Q: A tryptophan on a helix of bacterial phosphoglycolate phosphatase sits at the heart of the site this nanobody faces.

The target sequence is MPIQIVIFDCDGVMFDTAGINRAYYNRVMTYMGRPEMTEEQFAYVHAHTGDESIAFLFEDERSFREAQAFRQTLDYMEFIPDMVMEPHLKPLIKTLRPRYKTAVVTNRTDTMPAIISEFDLKRDFDMVVTAWDVQNPKPDPEGLIKVLNHFRLSPEEAIYVGDTHVDEAASSAARVTFVAYANPGLNAAYHIHSLDEIRNIVR

The starting binder is EVQLVESGGGLVQPGRSLTLSCAASGFDFANYSMGWYRQAPGKQRELVAAISKSGIQYADSVKGRFTISRDNAKNSIYLQMNSLRPEDTALYYCAAFEDGGSEMYWGQGTQVTVSS

The predicted pose of the binder on its target:
């Protein structure tokens, strides 16, 4: 089946978010009078929710509550300009559209429109599905199925580019061909390290 | 652990108003995105309104009639529903989601019935 649509995850694919995630939690560490995170601490917080991360970093009840109170004052929007866009994202989209449809499926919510605006991506995607657009976010396939239904496409006509086991699971459950970005540990039909490699897959 | 408890549903006449409340516990409320969904008989659950630190979103069908609000001190969200119509009849669910997470948390729902 010829590919008709390329679907992208946001974090770890369109953008490298490790730096801003590190900056975000190190702001909390500094406020609490603690040294910046070790690499082991960062590995945990990068893979877990905000609540889990703060509970991991601040084990006693008083420190936890104080850290959460400070975290409430942080505005994630101030970190968005420092996100690092994958250098081939825009050139790739330019060669793909309008022949191929392009879409985003992300577990982000309100921050996704802000990212679209900050990086001038509104014209680059035919559809953006956030966690608010579904009942069940990834690893559930609902978001991918929503994209396929919108364009009246079969799973065999799509590829999904992701970087985590959450993406792998969603893609597998939707029967969409999975392209693993910069993560050799995933089970995928294709493994890439740069988005410009997508051009060789969709031909 | 995570609990979302809706209240305020009931039977109302068309054109009247109703306020829904959702009390949340078991997570850091102020850092979560919160929303109201509804499910009419035989239909899929759909977003009605959502509120986060950076904005508010409404379904087109309720825009101008419904208002979502948030009180972080009470760990609660509210849905003010004005000019109710029979097609607003549904089970209304409170939802919570941490941006970038993998799990949507749901309340048990509160019934709103708009009928003469």
């Amino acid at each position: 089946m010829p590919i008709q649509i390329v679907i992208f995850d946001c974090d770890g694919v369109m953008f490298d978010t490790a730096g801003i995630n590190r900056a975000y939690y190190n702001r909390v560490m500094t406020y609490m009078g603690r040294p910046e995170m070790t690499e082991e601490q960062f590995a945990y917080v990068h893979a877990h929710t905000g609540d889990e991360s703060i509970a991991f970093l601040f084990e006693d009840e008083r420190s936890f509550r104080e850290a959460q109170a400070f975290r409430q004052t942080l505005d994630y929007m101030e970190f968005i300009p420092d996100m690092v866009m994958e250098p081939h994202l825009k050139p790739l989209i330019k060669t793909l559209r309008p022949r191929y449809k392009t879409a985003v499926v992300t577990n982000r919510t309100d921050t996704m429109p802000a990212i679209i605006s900050e990086f001038d991506l509104k014209r680059d995607f035919d559809m953006v599905v956030t966690a608010w657009d579904v009942q069940n976010p990834k690893p559930d396939p609902e978001g991918l199925i929503k994209v396929l239904n919108h364009f009246r496409l079969s799973p065999e006509e799509a590829i999904y580019v992701g970087d985590t086991h959450v993406d792998e699971a969603a893609s597998s459950a939707a029967r969409v061909t999975f392209v693993a970005y910069a993560n050799p540990g995933l089970n995928a039909a294709y493994h890439i390290h740069s988005l410009d490699e997508i051009r060789n897959i969709v031909r | 652990e995570v609990q979302l408890v809706e209240s305020g549903g009931g039977l109302v006449q068309p054109g009247r108003s109703l306020t829904l409340s959702c009390a949340a516990s078991g997570f850091d409320f102020a850092n979560y995105s919160m929303g109201w969904y509804r499910q009419a008989p035989g239909k899929q659950r759909e977003l009605v309104a959502a509120i986060s630190k950076s904005g508010i979103q409404y379904a087109d069908s309720v825009k101008g009639r419904f208002t979502i609000s948030r009180d972080n001190a009470k760990n609660s969200i509210y849905l003010q529903m004005n000019s109710l119509r029979p097609e607003d009849t549904a089970l209304y669910y409170c939802a919570a989601f941490e941006d970038g997470g993998s799990e949507m948390y749901w309340g048990q729902g509160t019934q709103v019935t708009v009928s003469s």

How do they meet?

A: The complexes described here are computer models, and every outcome is a prediction drawn from them, with nothing measured. That tryptophan, target Trp132, is surrounded by binder Ser33, Tyr37, Leu47, Ala50 and Met104. The binder's CDR3 follows the target loop around Asn107, CDR2 reaches Asp110, and CDR1 meets the helix bearing Gln68, Arg71 and Gln72. Numbering is sequential along each chain, without an antibody scheme. Each edit is made on the template, the best binder so far.

Q: Binder Ser33, in CDR1, rests against target Trp132. Would you expect Ser33Lys to help engagement?

A: No, it should hinder it severely. The design has no reliable placement on the target, so new contacts are unknown. Lysine may be too long for this spot.

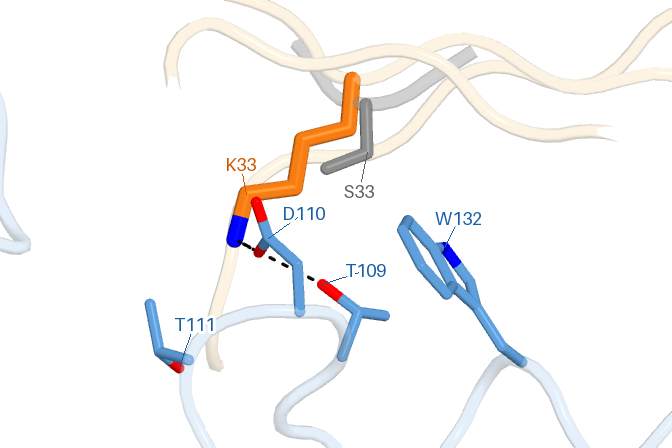
Ser33Lys beside target Thr109, Asp110 and Trp132, with the old side chain gray, the new one orange and the target blue. Only one of the repeated predictions is pictured each time, with dashes for its possible hydrogen bonds; the text follows the consensus of the predictions, so the two can differ.

Q: Gly100, in CDR3, shares a backbone-to-backbone hydrogen bond with target Asn107. Is Gly100Asp a gain-of-affinity edit?

A: No, predicted affinity falls sharply. No dependable complex emerges; perhaps the loop needs glycine's flexibility or small size here.

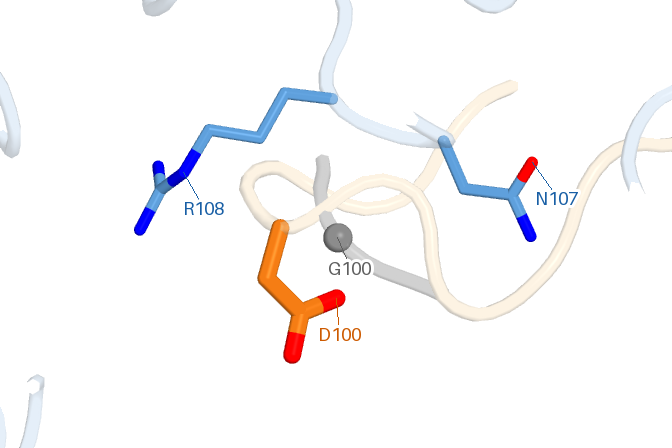
Gly100Asp near target Asn107 and Arg108.

Q: In CDR3, Phe97 touches target Asn107, Thr109, Ala131 and Pro137, while the Gly101 backbone bonds to Asn107. Do Phe97Ile and Gly101Ser together damage the interface?

A: No, they likely benefit binding, and this design becomes the template. Ile97 lies against target Trp132, and Ser101 keeps the backbone bond. Binder Ser33 gains a hydrogen bond to target Asp110, and binder Ser102 to Asn107 and the Lys138 backbone. The loop may settle better, though neither edit can take sole credit.

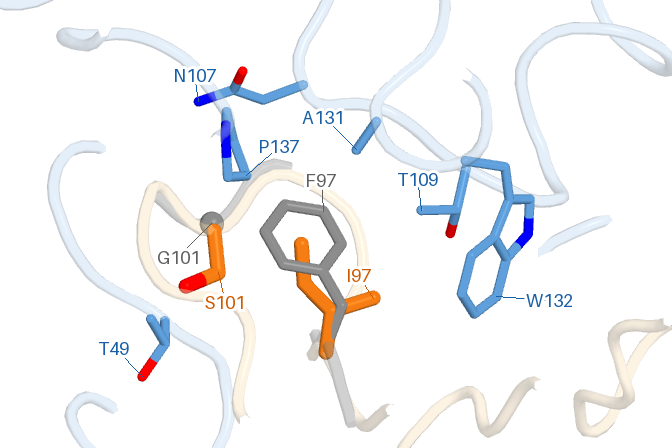
Phe97Ile and Gly101Ser among target Asn107, Thr109, Trp132 and Pro137.

Q: Binder Ser33 now contacts both Asp110 and Trp132. Does Ser33Asp represent an improvement?

A: Yes, a predicted improvement, and it joins the template. Asp33 stays against Trp132 and hydrogen-bonds to target Thr109, while binder Tyr37 adds a bond to the target's Val134 backbone. These bonds apparently outweigh the like charge of nearby Asp110.

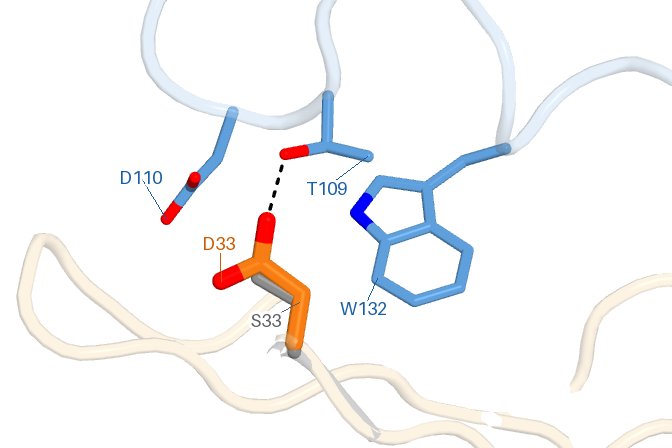
Ser33Asp with target Thr109, Asp110 and Trp132.

Q: In this template, CDR3's Glu98 forms a salt bridge with target Arg71 and hydrogen-bonds to Thr49 and the Gly50 and Asp51 backbone. Binder Met104 touches Ala131, Trp132 and Pro137. Does Glu98Ser with Met104Trp leave binding intact?

A: No, modelled binding is badly impaired. Ser98 makes no lasting contact. Trp104 still meets Trp132 and Pro137, but binder Tyr37 and Leu47 lose their packing against Trp132. Serine's short reach, tryptophan's bulk or both could be responsible.

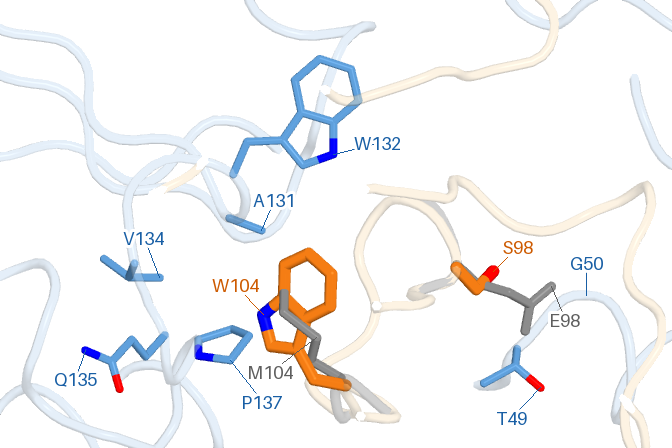
Glu98Ser and Met104Trp with target Thr49, Gly50, Trp132 and Pro137.

Q: Ala50, in CDR2, also touches target Trp132. Would you expect Ala50Ile to help?

A: No, it should greatly hinder engagement, and the binder's position becomes uncertain. The space beside the tryptophan ring probably fits a methyl group but not a larger, branched chain.

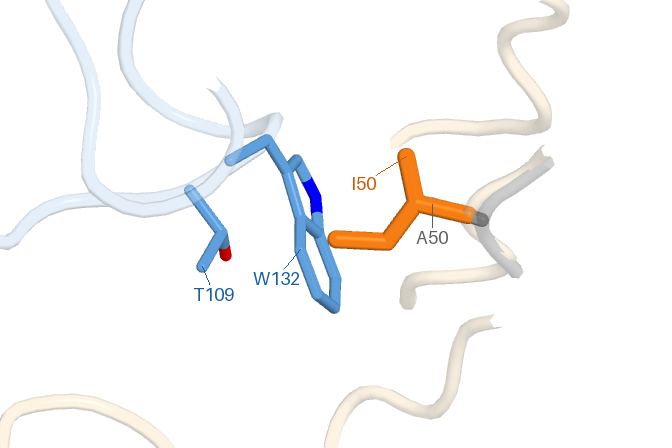
Ala50Ile laid onto the template's pose, with target Thr109 and Trp132.

Q: Lys53, in CDR2, hydrogen-bonds to the target backbone at Arg71, Gln72 and Leu74, and binder Glu98 holds its polar network. Does Lys53Ala with Glu98Tyr gain affinity?

A: No, expected affinity drops steeply. Ala53 loses touch with the target, and Tyr98 offers only a hydrogen bond to Arg71. Both edits remove polar anchors, so the loss cannot be assigned to either.

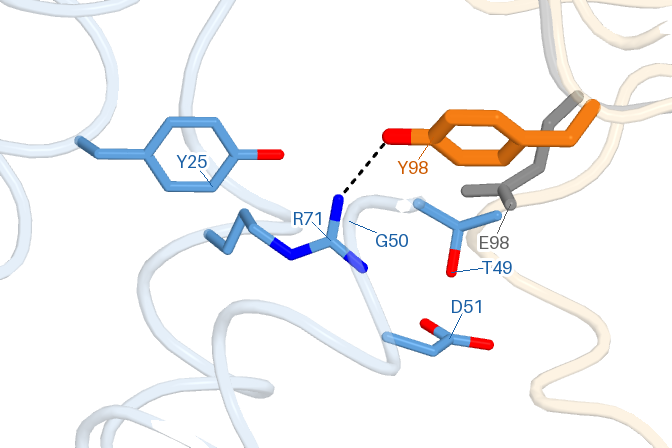
Glu98Tyr with target Thr49, Gly50, Asp51 and Arg71.

Q: Ser52, in CDR2, hydrogen-bonds to target Asp110. Can you tell me whether Ser52Lys damages the interface?

A: Yes, binding likely suffers heavily. Lys52 leans on Asp110 without a hydrogen bond or salt bridge, and binder Tyr37 and Lys53 each lose a bond to the target backbone. A well-placed hydroxyl seems worth more here than an opposite charge.

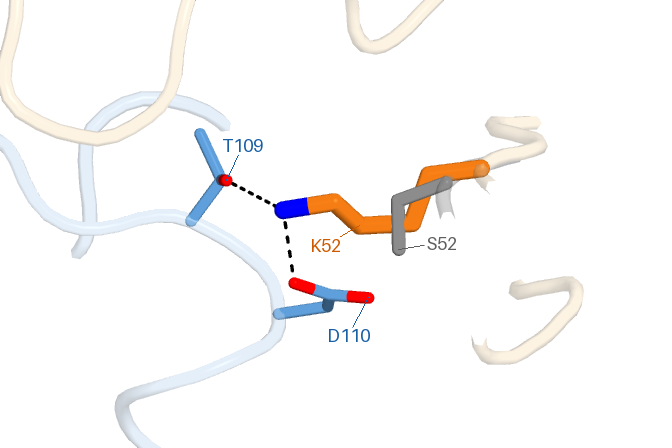
Ser52Lys beside target Thr109 and Asp110.

Q: Ser102, in CDR3, bonds to target Asn107 and the Lys138 backbone. Is Ser102Gly an improvement?

A: No, a large predicted regression. Glycine only grazes Asn107 and Pro137, and binder Met104 comes away from Ala131 and Trp132. The hydroxyl may hold this stretch of loop in place.

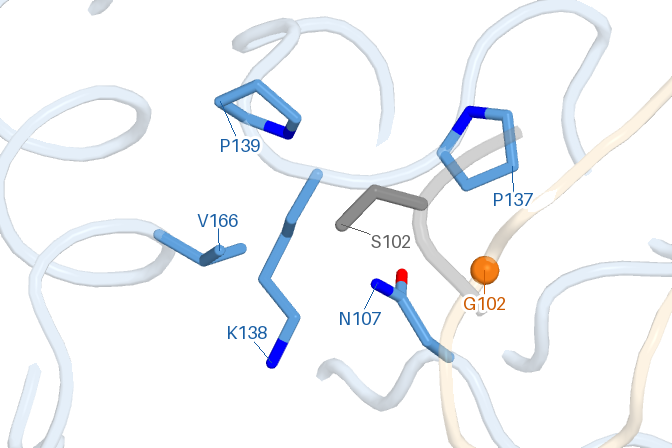
Ser102Gly near target Asn107, Pro137 and Lys138.

Q: In CDR1, Asp28 hydrogen-bonds to target Gln68 and Gln72 close to the acidic Asp51, and Ala30 touches Gln72. Do Asp28Lys and Ala30Lys leave binding intact?

A: No, computed binding is impaired. Neither lysine finds a stable partner, and binder Asn31 loses its packing against the helix. Any relief of charge repulsion seems not to repay the lost contacts.

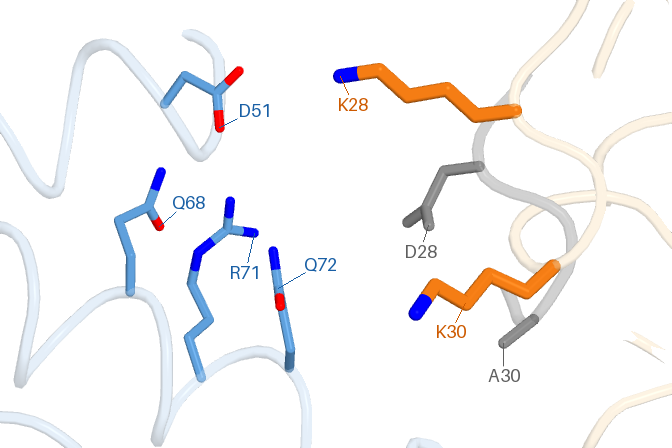
Asp28Lys and Ala30Lys with target Asp51, Gln68, Arg71 and Gln72.

Q: That Asn31 bonds to the target's Gln68 backbone and lies against Arg71 and Gln72. Would you expect Asn31Leu to help?

A: Yes, it should, and it is carried into the template. Leu31 gives up the hydrogen bond but nestles against Gln68, Arg71 and Gln72. The carbon stems of these polar side chains plausibly offer leucine a nonpolar surface.

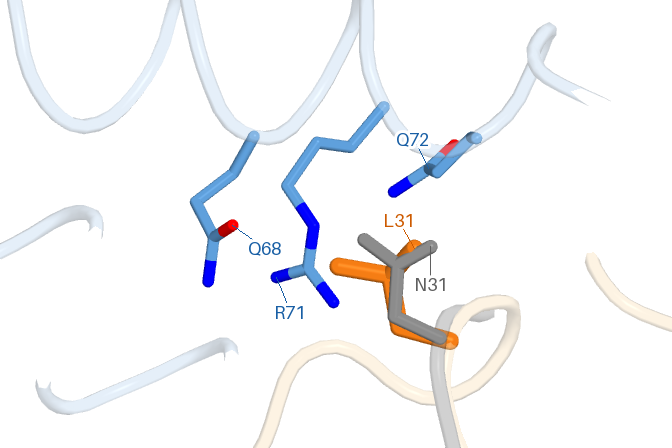
Asn31Leu beside target Gln68, Arg71 and Gln72.

Q: Binder Ile97 sits against target Trp132. Is Ile97Asn a gain-of-affinity edit?

A: No, it reduces predicted affinity. Asn97 merely brushes Thr109, Ala131 and Trp132. Binder Asp99 gains a salt bridge to target Arg108, but nonpolar contact with the ring appears to matter more.

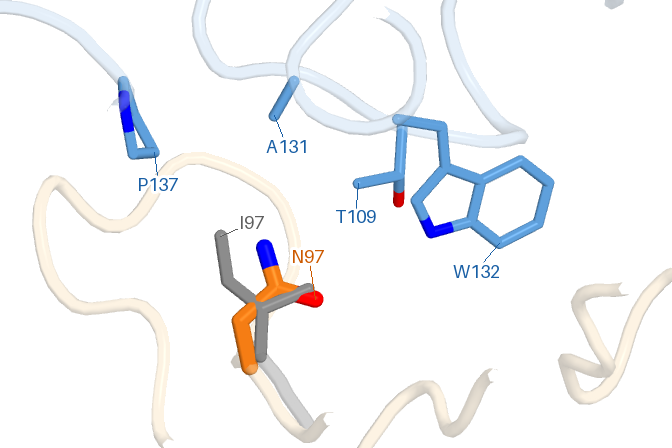
Ile97Asn among target Thr109, Ala131, Trp132 and Pro137.

Q: Ser54, in CDR2, touches target Met77 and bonds to Asp110, while binder Glu98 still ties Thr49, Gly50 and Asp51 to Arg71. Does Ser54Pro with Glu98His damage the interface?

A: Yes, binding likely suffers greatly. Pro54 touches Met77 and Asp110 without the hydrogen bond, His98 has no consistent partner, and binder Asp28 and Leu31 let go of Gln68. Lost polar bonds at either edited position could explain it.

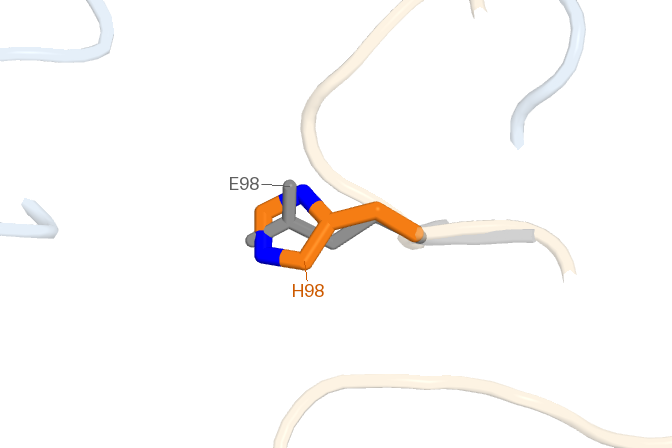
Glu98His, with the template laid onto the new pose and no target residue near enough to draw.

Q: Starting from those same serine and glutamate contacts, is Ser54Tyr with Glu98Gln an improvement?

A: No, predicted binding is about the same, so the template stays. Tyr54 meets target Tyr76 and Met77 and bonds to the Tyr76 backbone. Gln98 keeps the Asp51 backbone bond but lacks the salt bridge, while binder Asp99 gains contacts with Arg108, Thr109 and Thr111. Gains and losses may cancel.

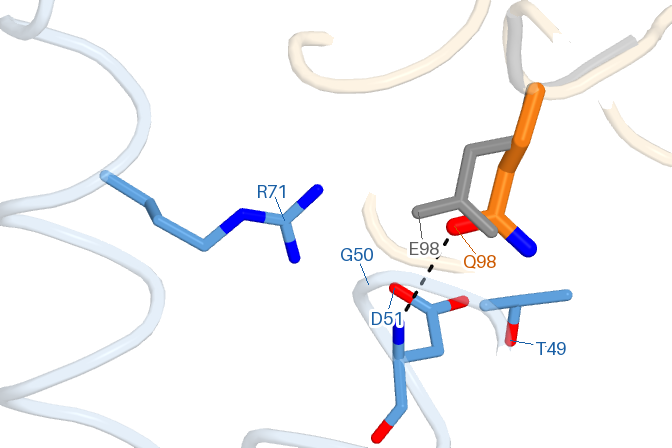
Glu98Gln with target Thr49, Gly50, Asp51 and Arg71.

Q: Binder Ser102 now bonds just to the target's Lys138 backbone. Does Ser102Ala leave binding intact?

A: No, it is expected to impair it. Ala102 makes only glancing contact with Asn107 and Pro137 through Pro139. As with glycine, the missing hydroxyl is the likely cause.

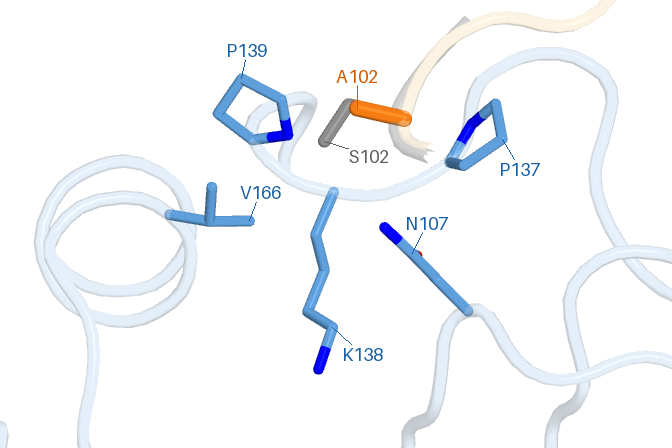
Ser102Ala near target Asn107, Pro137, Lys138 and Pro139.

Q: Binder Asp33 bonds to target Thr109 and touches Trp132, close to the like-charged Asp110. Would you expect Asp33Lys to help?

A: No, it should strongly hinder engagement. Yet Lys33 keeps both contacts and adds a salt bridge to Asp110. Binder Tyr37 loses its Val134 bond, but the contacts do not explain so large a drop.

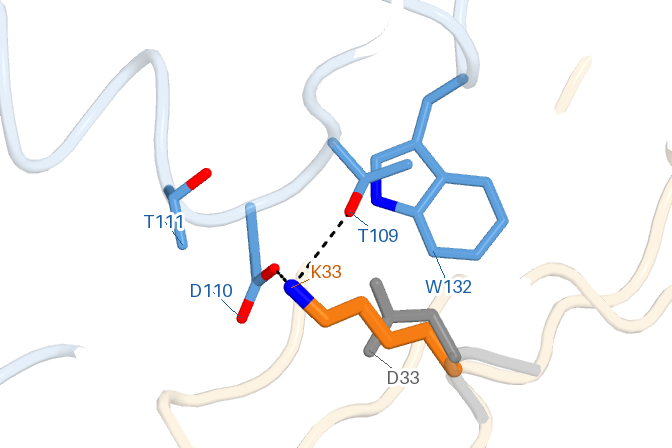
Asp33Lys with target Thr109, Asp110 and Trp132.

Q: With Asp33 again at Thr109 and Trp132, and the binder's Ser101 backbone bonded to target Asn107, does Asp33Ile with Ser101Lys gain affinity?

A: No, computed affinity is far lower, with no trustworthy arrangement to inspect. Losing the polar group at 33 or crowding CDR3 might each contribute.

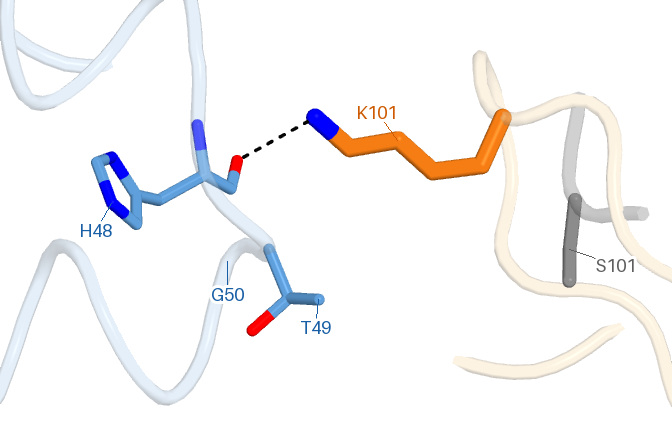
Ser101Lys near target His48, Thr49 and Gly50.

Q: Which design ranks highest overall?

A: The one carrying Asn31Leu, Ser33Asp, Phe97Ile and Gly101Ser. It is predicted to bind far better than the starting binder, with a confidently modelled interface.

Its sequence is EVQLVESGGGLVQPGRSLTLSCAASGFDFALYDMGWYRQAPGKQRELVAAISKSGIQYADSVKGRFTISRDNAKNSIYLQMNSLRPEDTALYYCAAIEDGSSEMYWGQGTQVTVSS

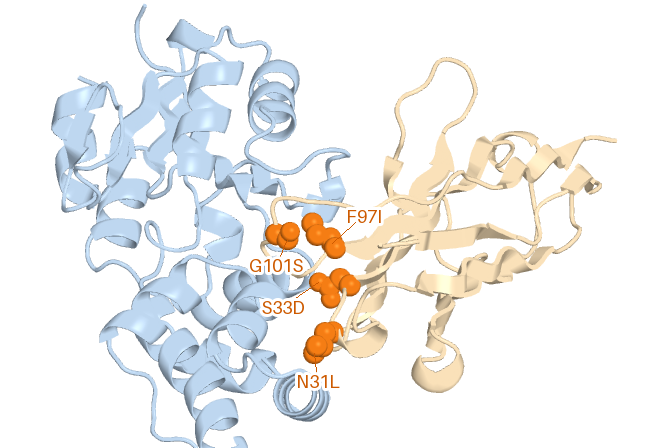
The whole final complex, target pale blue and binder pale orange, with side chains that differ from the start as orange spheres.

Q: What does this target want from a binder?

A: The predictions favor a snug, largely nonpolar pocket around target Trp132, built from binder Tyr37, Leu47, Ile97, Met104 and a small Ala50. Beside it they favor short polar side chains: binder Asp33 for target Thr109, and Ser52 for Asp110. In CDR3 they favor Gly100 against target Asn107 and a hydroxyl at 102 for the Lys138 backbone. Around the target's Arg71 helix, they favor leucine at binder position 31, supported by bonds from Asp28, Lys53 and Glu98, although those three are only ever edited in pairs, and glutamine at 98 is tolerated alongside Tyr54.

They disfavor added bulk at binder position 50, aspartate at 100, asparagine at 97, and lysine at 33 or 52, however inviting the charge of target Asp110 looks.